# Side-chain replacements in a nanobody designed against a Rieske domain protein

The target is a bacterial Rieske domain-containing protein. Its site combines short stretches of strand with the neighbouring loops, near both ends of the chain shown, and the binder is a 126-residue nanobody. All structures and outcomes below are predictions from a structural model, plausible but not verified by measurement.

Target sequence: MDHVKMAHVSEFQEERYKTITLLGRHIGIFRRDDGSFFAVEISCKHQGANLLAGYHGGTIVACPRHYWQYDLESGHCLNHESVPLRHYGVRREGDDILVTITPVD

Starting nanobody: QVQLVESGGGLVQPGGSLRLSCAASGFSLDGGYDYYMGWFRQAPGQGLEAVAAIGGSDGKKYYADSVKGRFTISRDNSKNTLYLQMNSLRAEDTAVYYCAAELTDPSDPGRPEIYWGQGTLVTVSS

Here is the predicted structure of the unmutated complex.
């Protein structure tokens, strides 16, 4: 038991992302231009604020509280010393998108 | 050793109710540990689905869209037990229900450890 269904590919036709909660972890699932997916935690490592508040696209986000900046694809914080945002494995089973229950990195 | 033991499954008619319990040992629900607990389910021949979760420190509750308004997660810290109250049950709720606990190491909060119960079967059938 290491994957859970969290999304369907049809949910990414107009929006390129979906936010989910898995055991209290806030995770973003993102569709890349090539149709592949990645999943990454979206809570700021500083105080847990939603990194996607006001999000409109791209892979660079800034926390709304104290402006810690992250690259969602790499997980790295760009302007503070921080552990990186963790990624979750993404697998497709048909049109279902499954995410690992724990981080893979 | 962390252990989780589910109980309360059984056969119930559509529209009925059941209350699942998950007795936890090896950590305390009121012991200051940083944890989440939740319920997952797996219908025959289907993949695992998240159902509900509750945060240890903040008590915040999360529900799958398919169960919102029908299921309630709760805990009783004095009994070290997690509950799932399932109301207005439907045939599609038939599954093995698993309790899970996520314990978070404060030094690496992005890498939780997940512990699983053995599951309890819920059958919703006329």

Numbering is sequential along each chain and follows no antibody scheme. Initially, the nanobody's Tyr36, Phe40, Ala53, Tyr62 and Glu102 surround the target segment from Thr21 to Arg25. Framework residues Leu48, Tyr98 and Trp116 meet target Met1, while the CDR3 loop covers target Ile101 to Pro103. Each variant is made from, and compared with, the parent sequence, meaning the best design so far. All replacements are in the nanobody.

## CDR3 and the basic edge of the site

The first variant changes threonine 104 to tryptophan and isoleucine 114 to threonine, both in CDR3. Thr104 has no stable partner, while Ile114 rests against target Ile101 and Thr102. The predicted effect on affinity is strongly detrimental. The nanobody can no longer be placed reliably. Lost hydrophobic contact at 114 or excess bulk at 104 could be responsible.

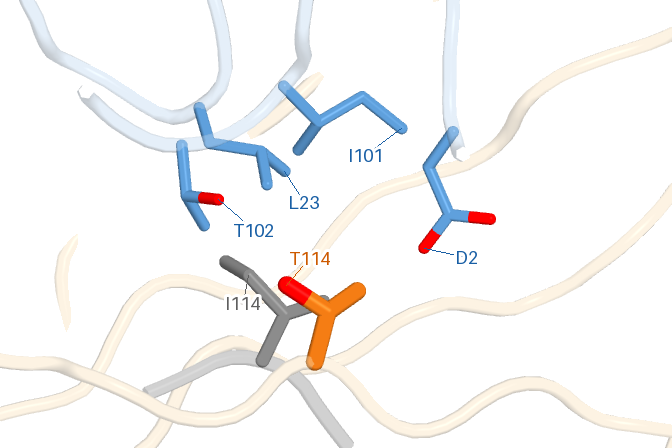
Isoleucine 114 to threonine, with the old side chain gray, the new one orange, and target Asp2, Leu23, Ile101 and Thr102 blue. In every panel, a dashed line is a polar contact in that particular model; only those that persist from model to model count as bonds in the text.

Aspartate 108 to leucine alters a CDR3 residue that only grazes target Arg86. The resulting nanobody is predicted to be a looser binder than the parent sequence. Its position on the target is uncertain, but removing a negative charge near arginine may cost some attraction.

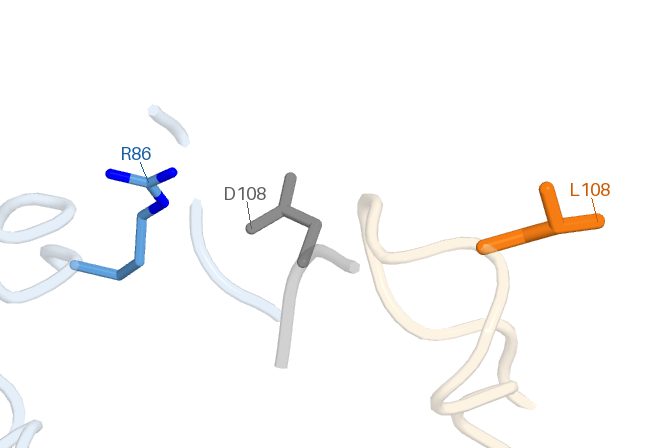
Aspartate 108 to leucine near target Arg86, with the variant superimposed on the parent pose.

Glycine 110 to glutamate adds a side chain at another CDR3 position, in marginal contact with target Arg86 and Pro103. Next to the parent sequence, this variant is expected to bind better. Glu110 forms salt bridges with target Lys45 and Arg86, lies against that arginine and hydrogen-bonds to it through the backbone. These gains apparently outweigh the like charge of nearby target Glu41, and the replacement is carried forward.

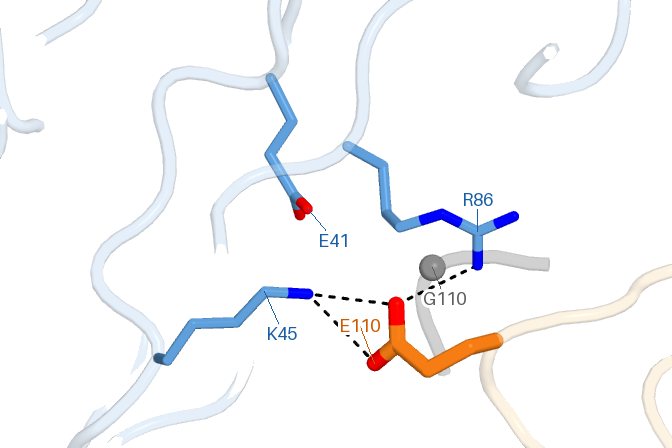
Glycine 110 to glutamate, with target Glu41, Lys45 and Arg86.

Glycine 38 to leucine in CDR1 is paired with proline 112 to histidine in CDR3. Gly38 brushes target Leu23, and Pro112 now sits against target Thr102. The computed verdict is much weaker binding. No dependable arrangement emerges. Crowding at 38 and loss of proline's rigidity are both plausible causes.

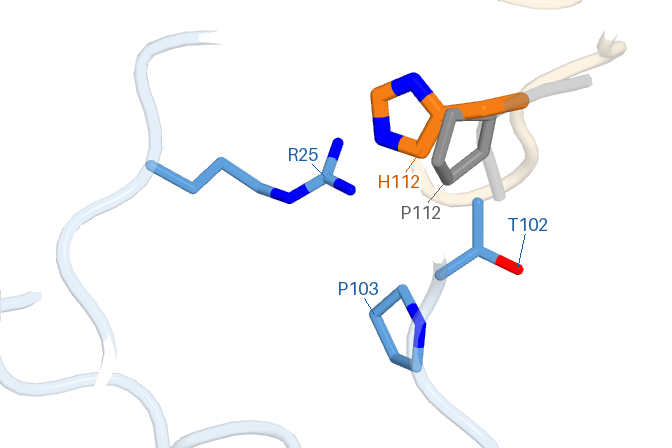
Proline 112 to histidine, with target Arg25, Thr102 and Pro103.

Glutamate 110 to tyrosine replaces the residue bridging target Lys45 and Arg86. In short, this variant is predicted to bind worse. Tyr110 keeps the backbone hydrogen bond and reaches target Val83, which probably does not repay the lost salt bridges. A hydrogen bond present in the parent, from nanobody Thr104 to target Arg25, also disappears.

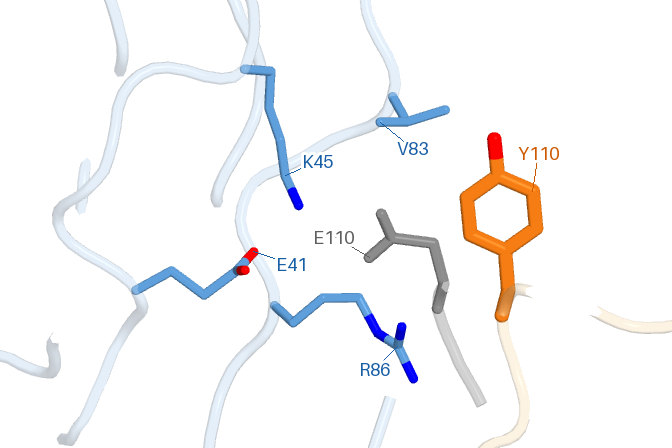
Glutamate 110 to tyrosine, with target Glu41, Lys45, Val83 and Arg86.

Proline 112 to aspartate exchanges the ring beside target Thr102 for an acid. Against the parent sequence, it likely loses on binding by a wide margin. Asp112 only skims target Arg25 and Arg86, while nanobody Tyr62 leaves target Gly24 and nanobody Thr104 loses its hydrogen bond. Such scattered changes suggest that proline holds CDR3 in a shape that seats the whole binder.

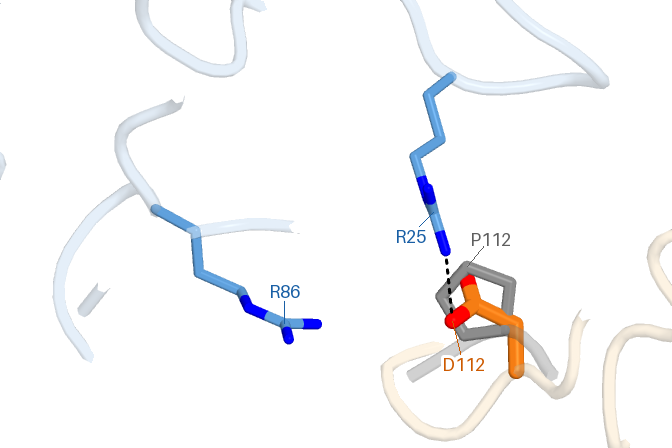
Proline 112 to aspartate near target Arg25 and Arg86, with the parent superimposed on the variant pose.

## The surface between target Leu23 and Ile101

Isoleucine 114 to methionine lengthens the side chain lying against target Ile101 and Thr102. The expected effect on affinity is detrimental. Met114 keeps both partners and adds target Leu23, but nanobody Glu110 loses its salt bridge to target Lys45, and nanobody Thr104 its hydrogen bond. The longer chain may displace the rest of CDR3.

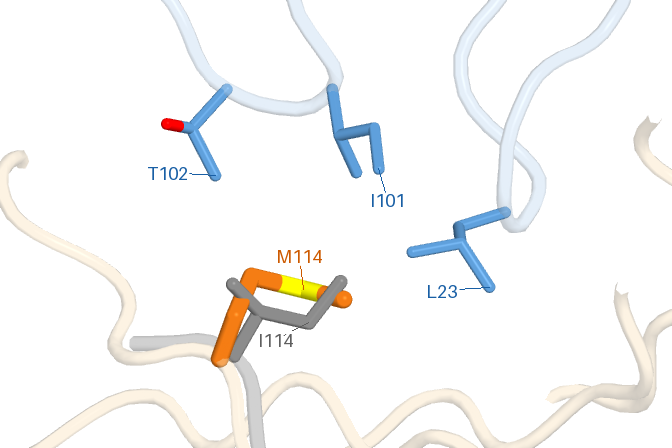
Isoleucine 114 to methionine, with target Leu23, Ile101 and Thr102.

Alanine 53 to leucine, at a CDR2 contact with target Leu23, is evaluated with isoleucine 114 to valine, beside target Ile101 and Thr102. The result is modelled as about as tight a binder as the parent sequence, which is retained. Both new residues touch target Leu23, and Val114 keeps target Ile101 but not Thr102. Nanobody Glu102 gains a hydrogen bond to the backbone of target Gly24, whereas nanobody Tyr62 and Thr104 lose contacts, so gains and losses may cancel.

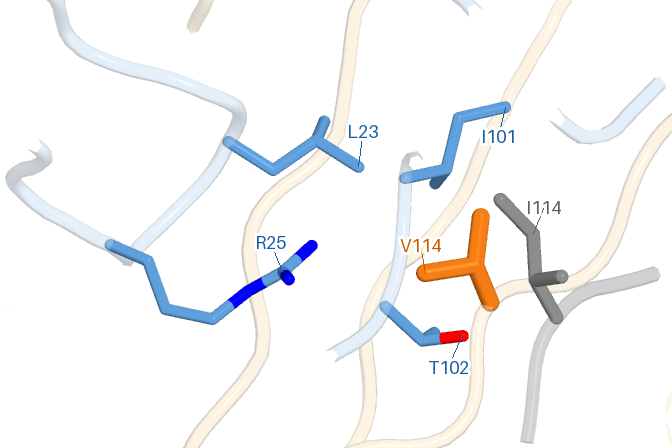
Isoleucine 114 to valine, with target Leu23, Arg25, Ile101 and Thr102.

Glutamate 102 to tyrosine changes a CDR3 residue that contacts target Leu23 and forms a salt bridge with target Arg25. Compared with the parent sequence, the variant is predicted to bind better. Tyr102 retains both neighbours, hydrogen-bonds to the arginine and reaches target Thr102. Its ring probably covers this partly nonpolar surface more fully while still offering a polar group. The replacement is carried forward, although nanobody Thr104 loses its hydrogen bond and Glu110 keeps only its backbone bond to target Arg86.

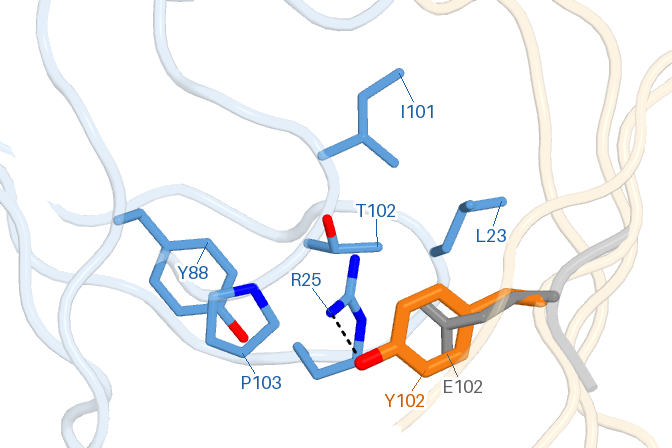
Glutamate 102 to tyrosine, with target Leu23, Arg25, Tyr88 and Ile101 to Pro103.

Tyrosine 36 to glutamine in CDR1 accompanies isoleucine 114 to leucine. Tyr36 covers target Leu23 and Gly24, and Ile114 now contacts target Ile101 alone. The computed call is weaker binding. Those contacts persist, Leu114 adds target Thr102, and nanobody Glu110 regains its salt bridge with target Lys45. The contacts therefore do not explain the decline.

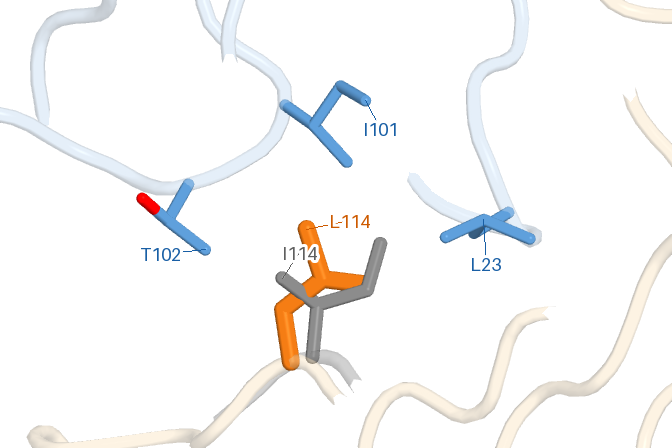
Isoleucine 114 to leucine, with target Leu23, Ile101 and Thr102.

Tyrosine 102 to leucine is combined with glutamate 110 to tyrosine. Tyr102 spans target Leu23, Arg25 and Thr102, while the Glu110 backbone bonds to target Arg86. Overall, this variant is expected to bind about the same, and it is not adopted. Leu102 still meets target Leu23 and Arg25 but gives up the hydrogen bond and the threonine contact. Tyr110 keeps the backbone bond and adds target Val83, perhaps compensating now that there are no salt bridges to lose.

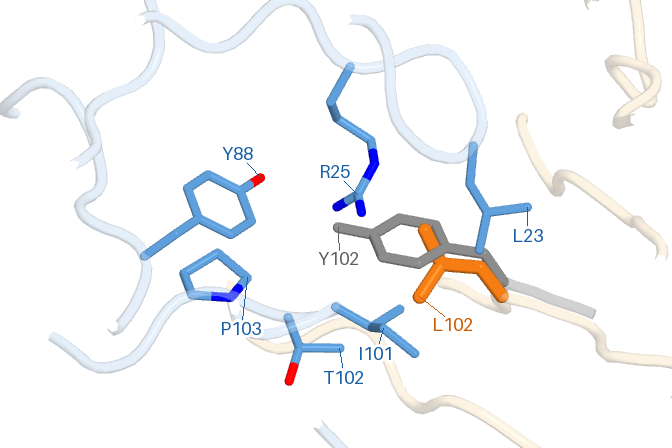
Tyrosine 102 to leucine, with target Leu23, Arg25, Tyr88 and Ile101 to Pro103.

## The CDR loops around target Leu23 and the periphery

Glutamate 113 to lysine reverses the charge of a CDR3 residue with no lasting target contact. Against the parent sequence, it likely ties on binding, and the parent stands. Nanobody Tyr102 gains contact with target Ile101, but Lys113 finds no partner, which probably explains why its charge matters little.

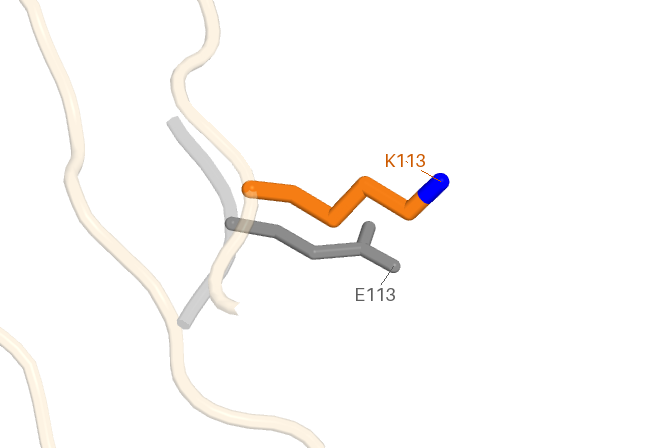
Glutamate 113 to lysine, with no target residue near enough to draw.

Alanine 53 to isoleucine enlarges the CDR2 side chain facing target Leu23. The predicted effect on affinity is severely detrimental. Ile53 keeps that contact, but nanobody Phe40 separates from target Leu22 and Leu23, and nanobody Tyr62 from target Thr21. Restored polar contacts at nanobody Thr104 and Glu110 do not compensate. Since leucine is tolerated here alongside Val114 in an earlier parent, branching close to the backbone may matter more than size alone.

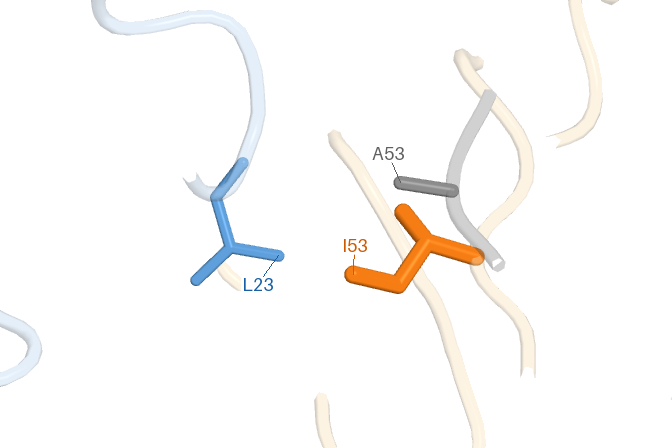
Alanine 53 to isoleucine, with target Leu23.

Leucine 29 to phenylalanine concerns a CDR1 residue without a consistent target partner. The resulting nanobody is predicted to bind about as tightly as the parent sequence and is not kept. Phe29 likewise stays out of contact, so its ring presumably adds nothing to the interface.

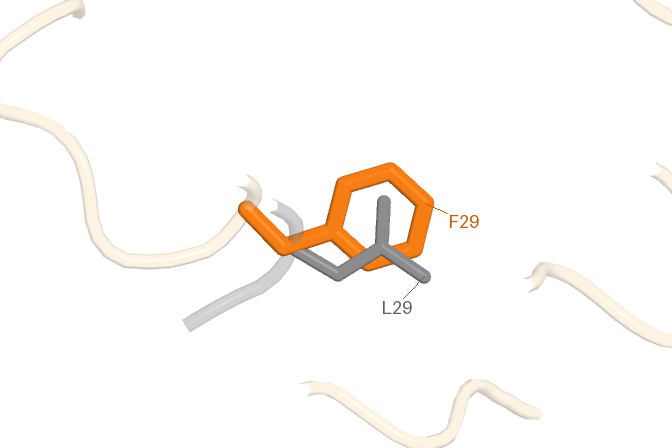
Leucine 29 to phenylalanine, with no target residue within drawing range.

Glycine 38 to phenylalanine is joined by tyrosine 62 to histidine in CDR2. Gly38 lies just within reach of target Leu23, and Tyr62 rests on target Thr21 and Gly24. Next to the parent sequence, this variant is expected to bind far worse. The model yields no reliable complex. Both variants that enlarge Gly38 behave this way, suggesting limited room, although neither isolates that replacement.

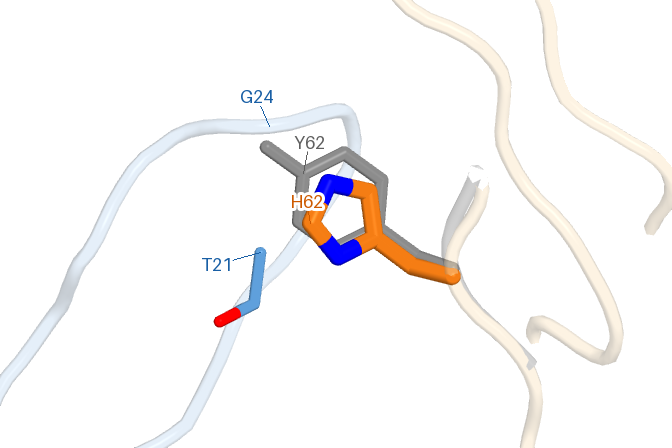
Tyrosine 62 to histidine near target Thr21 and Gly24, with the variant superimposed on the parent pose.

Tyrosine 102 to tryptophan enlarges the ring that contacts target Leu23 and Thr102 and hydrogen-bonds to target Arg25. The modelled verdict is far weaker binding. No trustworthy placement is found, so new contacts cannot be assigned. The indole may be too broad for a space that accommodates tyrosine or leucine.

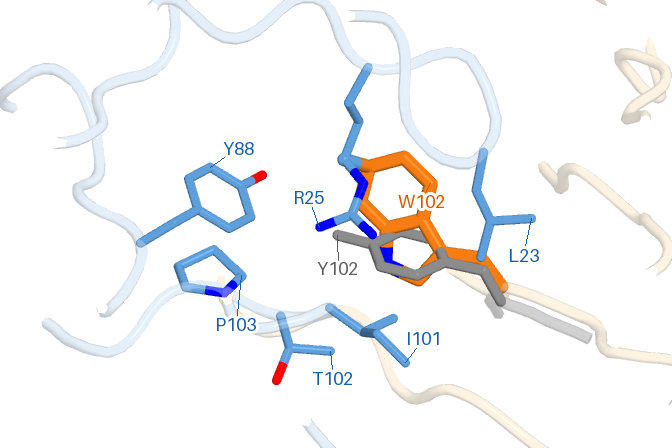
Tyrosine 102 to tryptophan, with target Leu23, Arg25, Tyr88 and Ile101 to Pro103.

## The target loops bearing Arg86 and Gly24

Glutamate 110 to aspartate and isoleucine 114 to methionine alter the residues facing target Arg86 and Ile101, respectively. Taken together, they are predicted to make binding much worse. Asp110 preserves the backbone hydrogen bond and Met114 adds target Leu23, so the contacts offer no explanation. Methionine is unfavorable alone in an earlier parent and may contribute here.

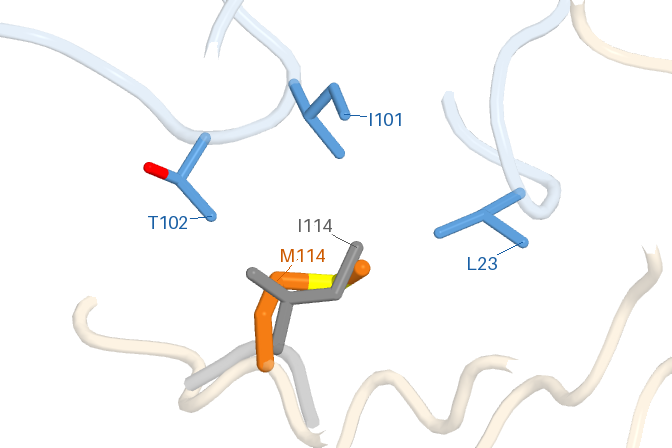
Isoleucine 114 to methionine, shown beside target Leu23, Ile101 and Thr102.

Tyrosine 36 to serine and tyrosine 62 to glutamine replace the rings that share target Gly24 and contact target Leu23 and Thr21, respectively. Against the parent sequence, the pair likely loses on binding. Ser36 touches target Leu23 and hydrogen-bonds to its backbone, and Gln62 retains target Thr21, but neither reaches Gly24. Flat rings probably cover the exposed glycine backbone better than smaller polar groups do.

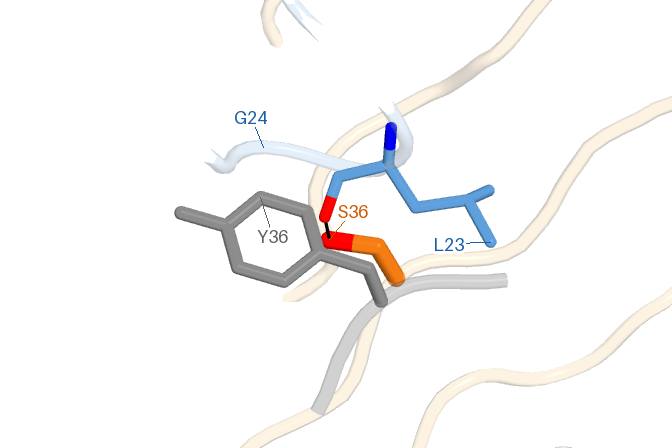
Tyrosine 36 to serine, with target Leu23 and Gly24.

Glycine 55 to serine in CDR2 comes with glutamate 110 to tryptophan. Gly55 has no regular target contact, and Glu110 offers its backbone hydrogen bond to target Arg86. The predicted effect on affinity is beneficial, and both replacements are kept. Trp110 preserves that bond and lies across target Val83, Pro84 and Arg86, while nanobody Tyr36 gains target Arg25 and nanobody Phe40 gains target Ile101. The indole plausibly suits the nonpolar parts of this loop. Ser55 stays out of contact, but the contributions of the two replacements are not separated.

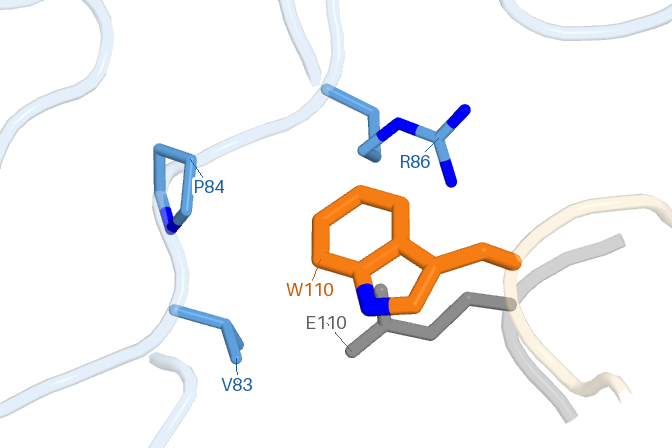
Glutamate 110 to tryptophan, with target Val83, Pro84 and Arg86.

## The interface as a whole

The best design differs from the start by glycine 55 to serine, glutamate 102 to tyrosine and glycine 110 to tryptophan. It is predicted to bind far better than the starting nanobody, with moderate confidence in the modelled interface.

Final nanobody: QVQLVESGGGLVQPGGSLRLSCAASGFSLDGGYDYYMGWFRQAPGQGLEAVAAISGSDGKKYYADSVKGRFTISRDNSKNTLYLQMNSLRAEDTAVYYCAAYLTDPSDPWRPEIYWGQGTLVTVSS

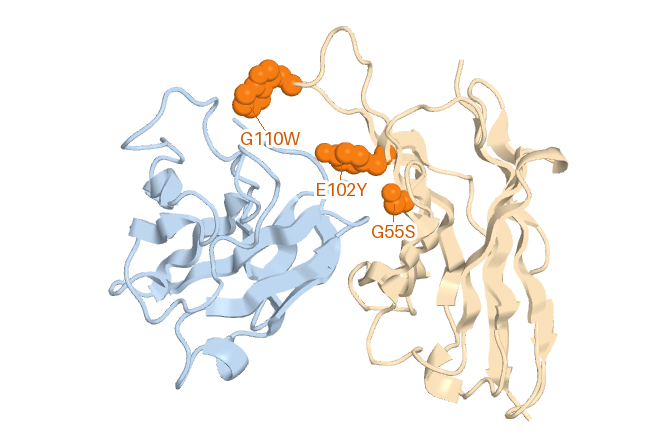
The final complex, with the target pale blue, the nanobody pale orange and side chains that differ from the start as orange spheres.

The predictions favor a binder that encloses target Leu23 and Gly24 with aromatic residues at 36, 40, 62 and 102, while keeping Gly38 and Ala53 small. Tyrosine does best at 102, combining surface coverage with a hydrogen bond to target Arg25. Framework Leu48, Tyr98 and Trp116 hold the target's N terminus, although they and Phe40 are never varied.

In CDR3, the predictions favor proline at 112 and isoleucine at 114, with valine possibly tolerated there. Position 110 benefits from engaging the target's Arg86 loop, either through glutamate's salt bridges or, in the design carrying Tyr102 and Ser55, through tryptophan's broad face. Replacements to avoid are tryptophan at 102, isoleucine at 53, leucine at 108, aspartate at 112, methionine at 114 and, less certainly, bulky residues at 38 or smaller polar ones at 36 and 62.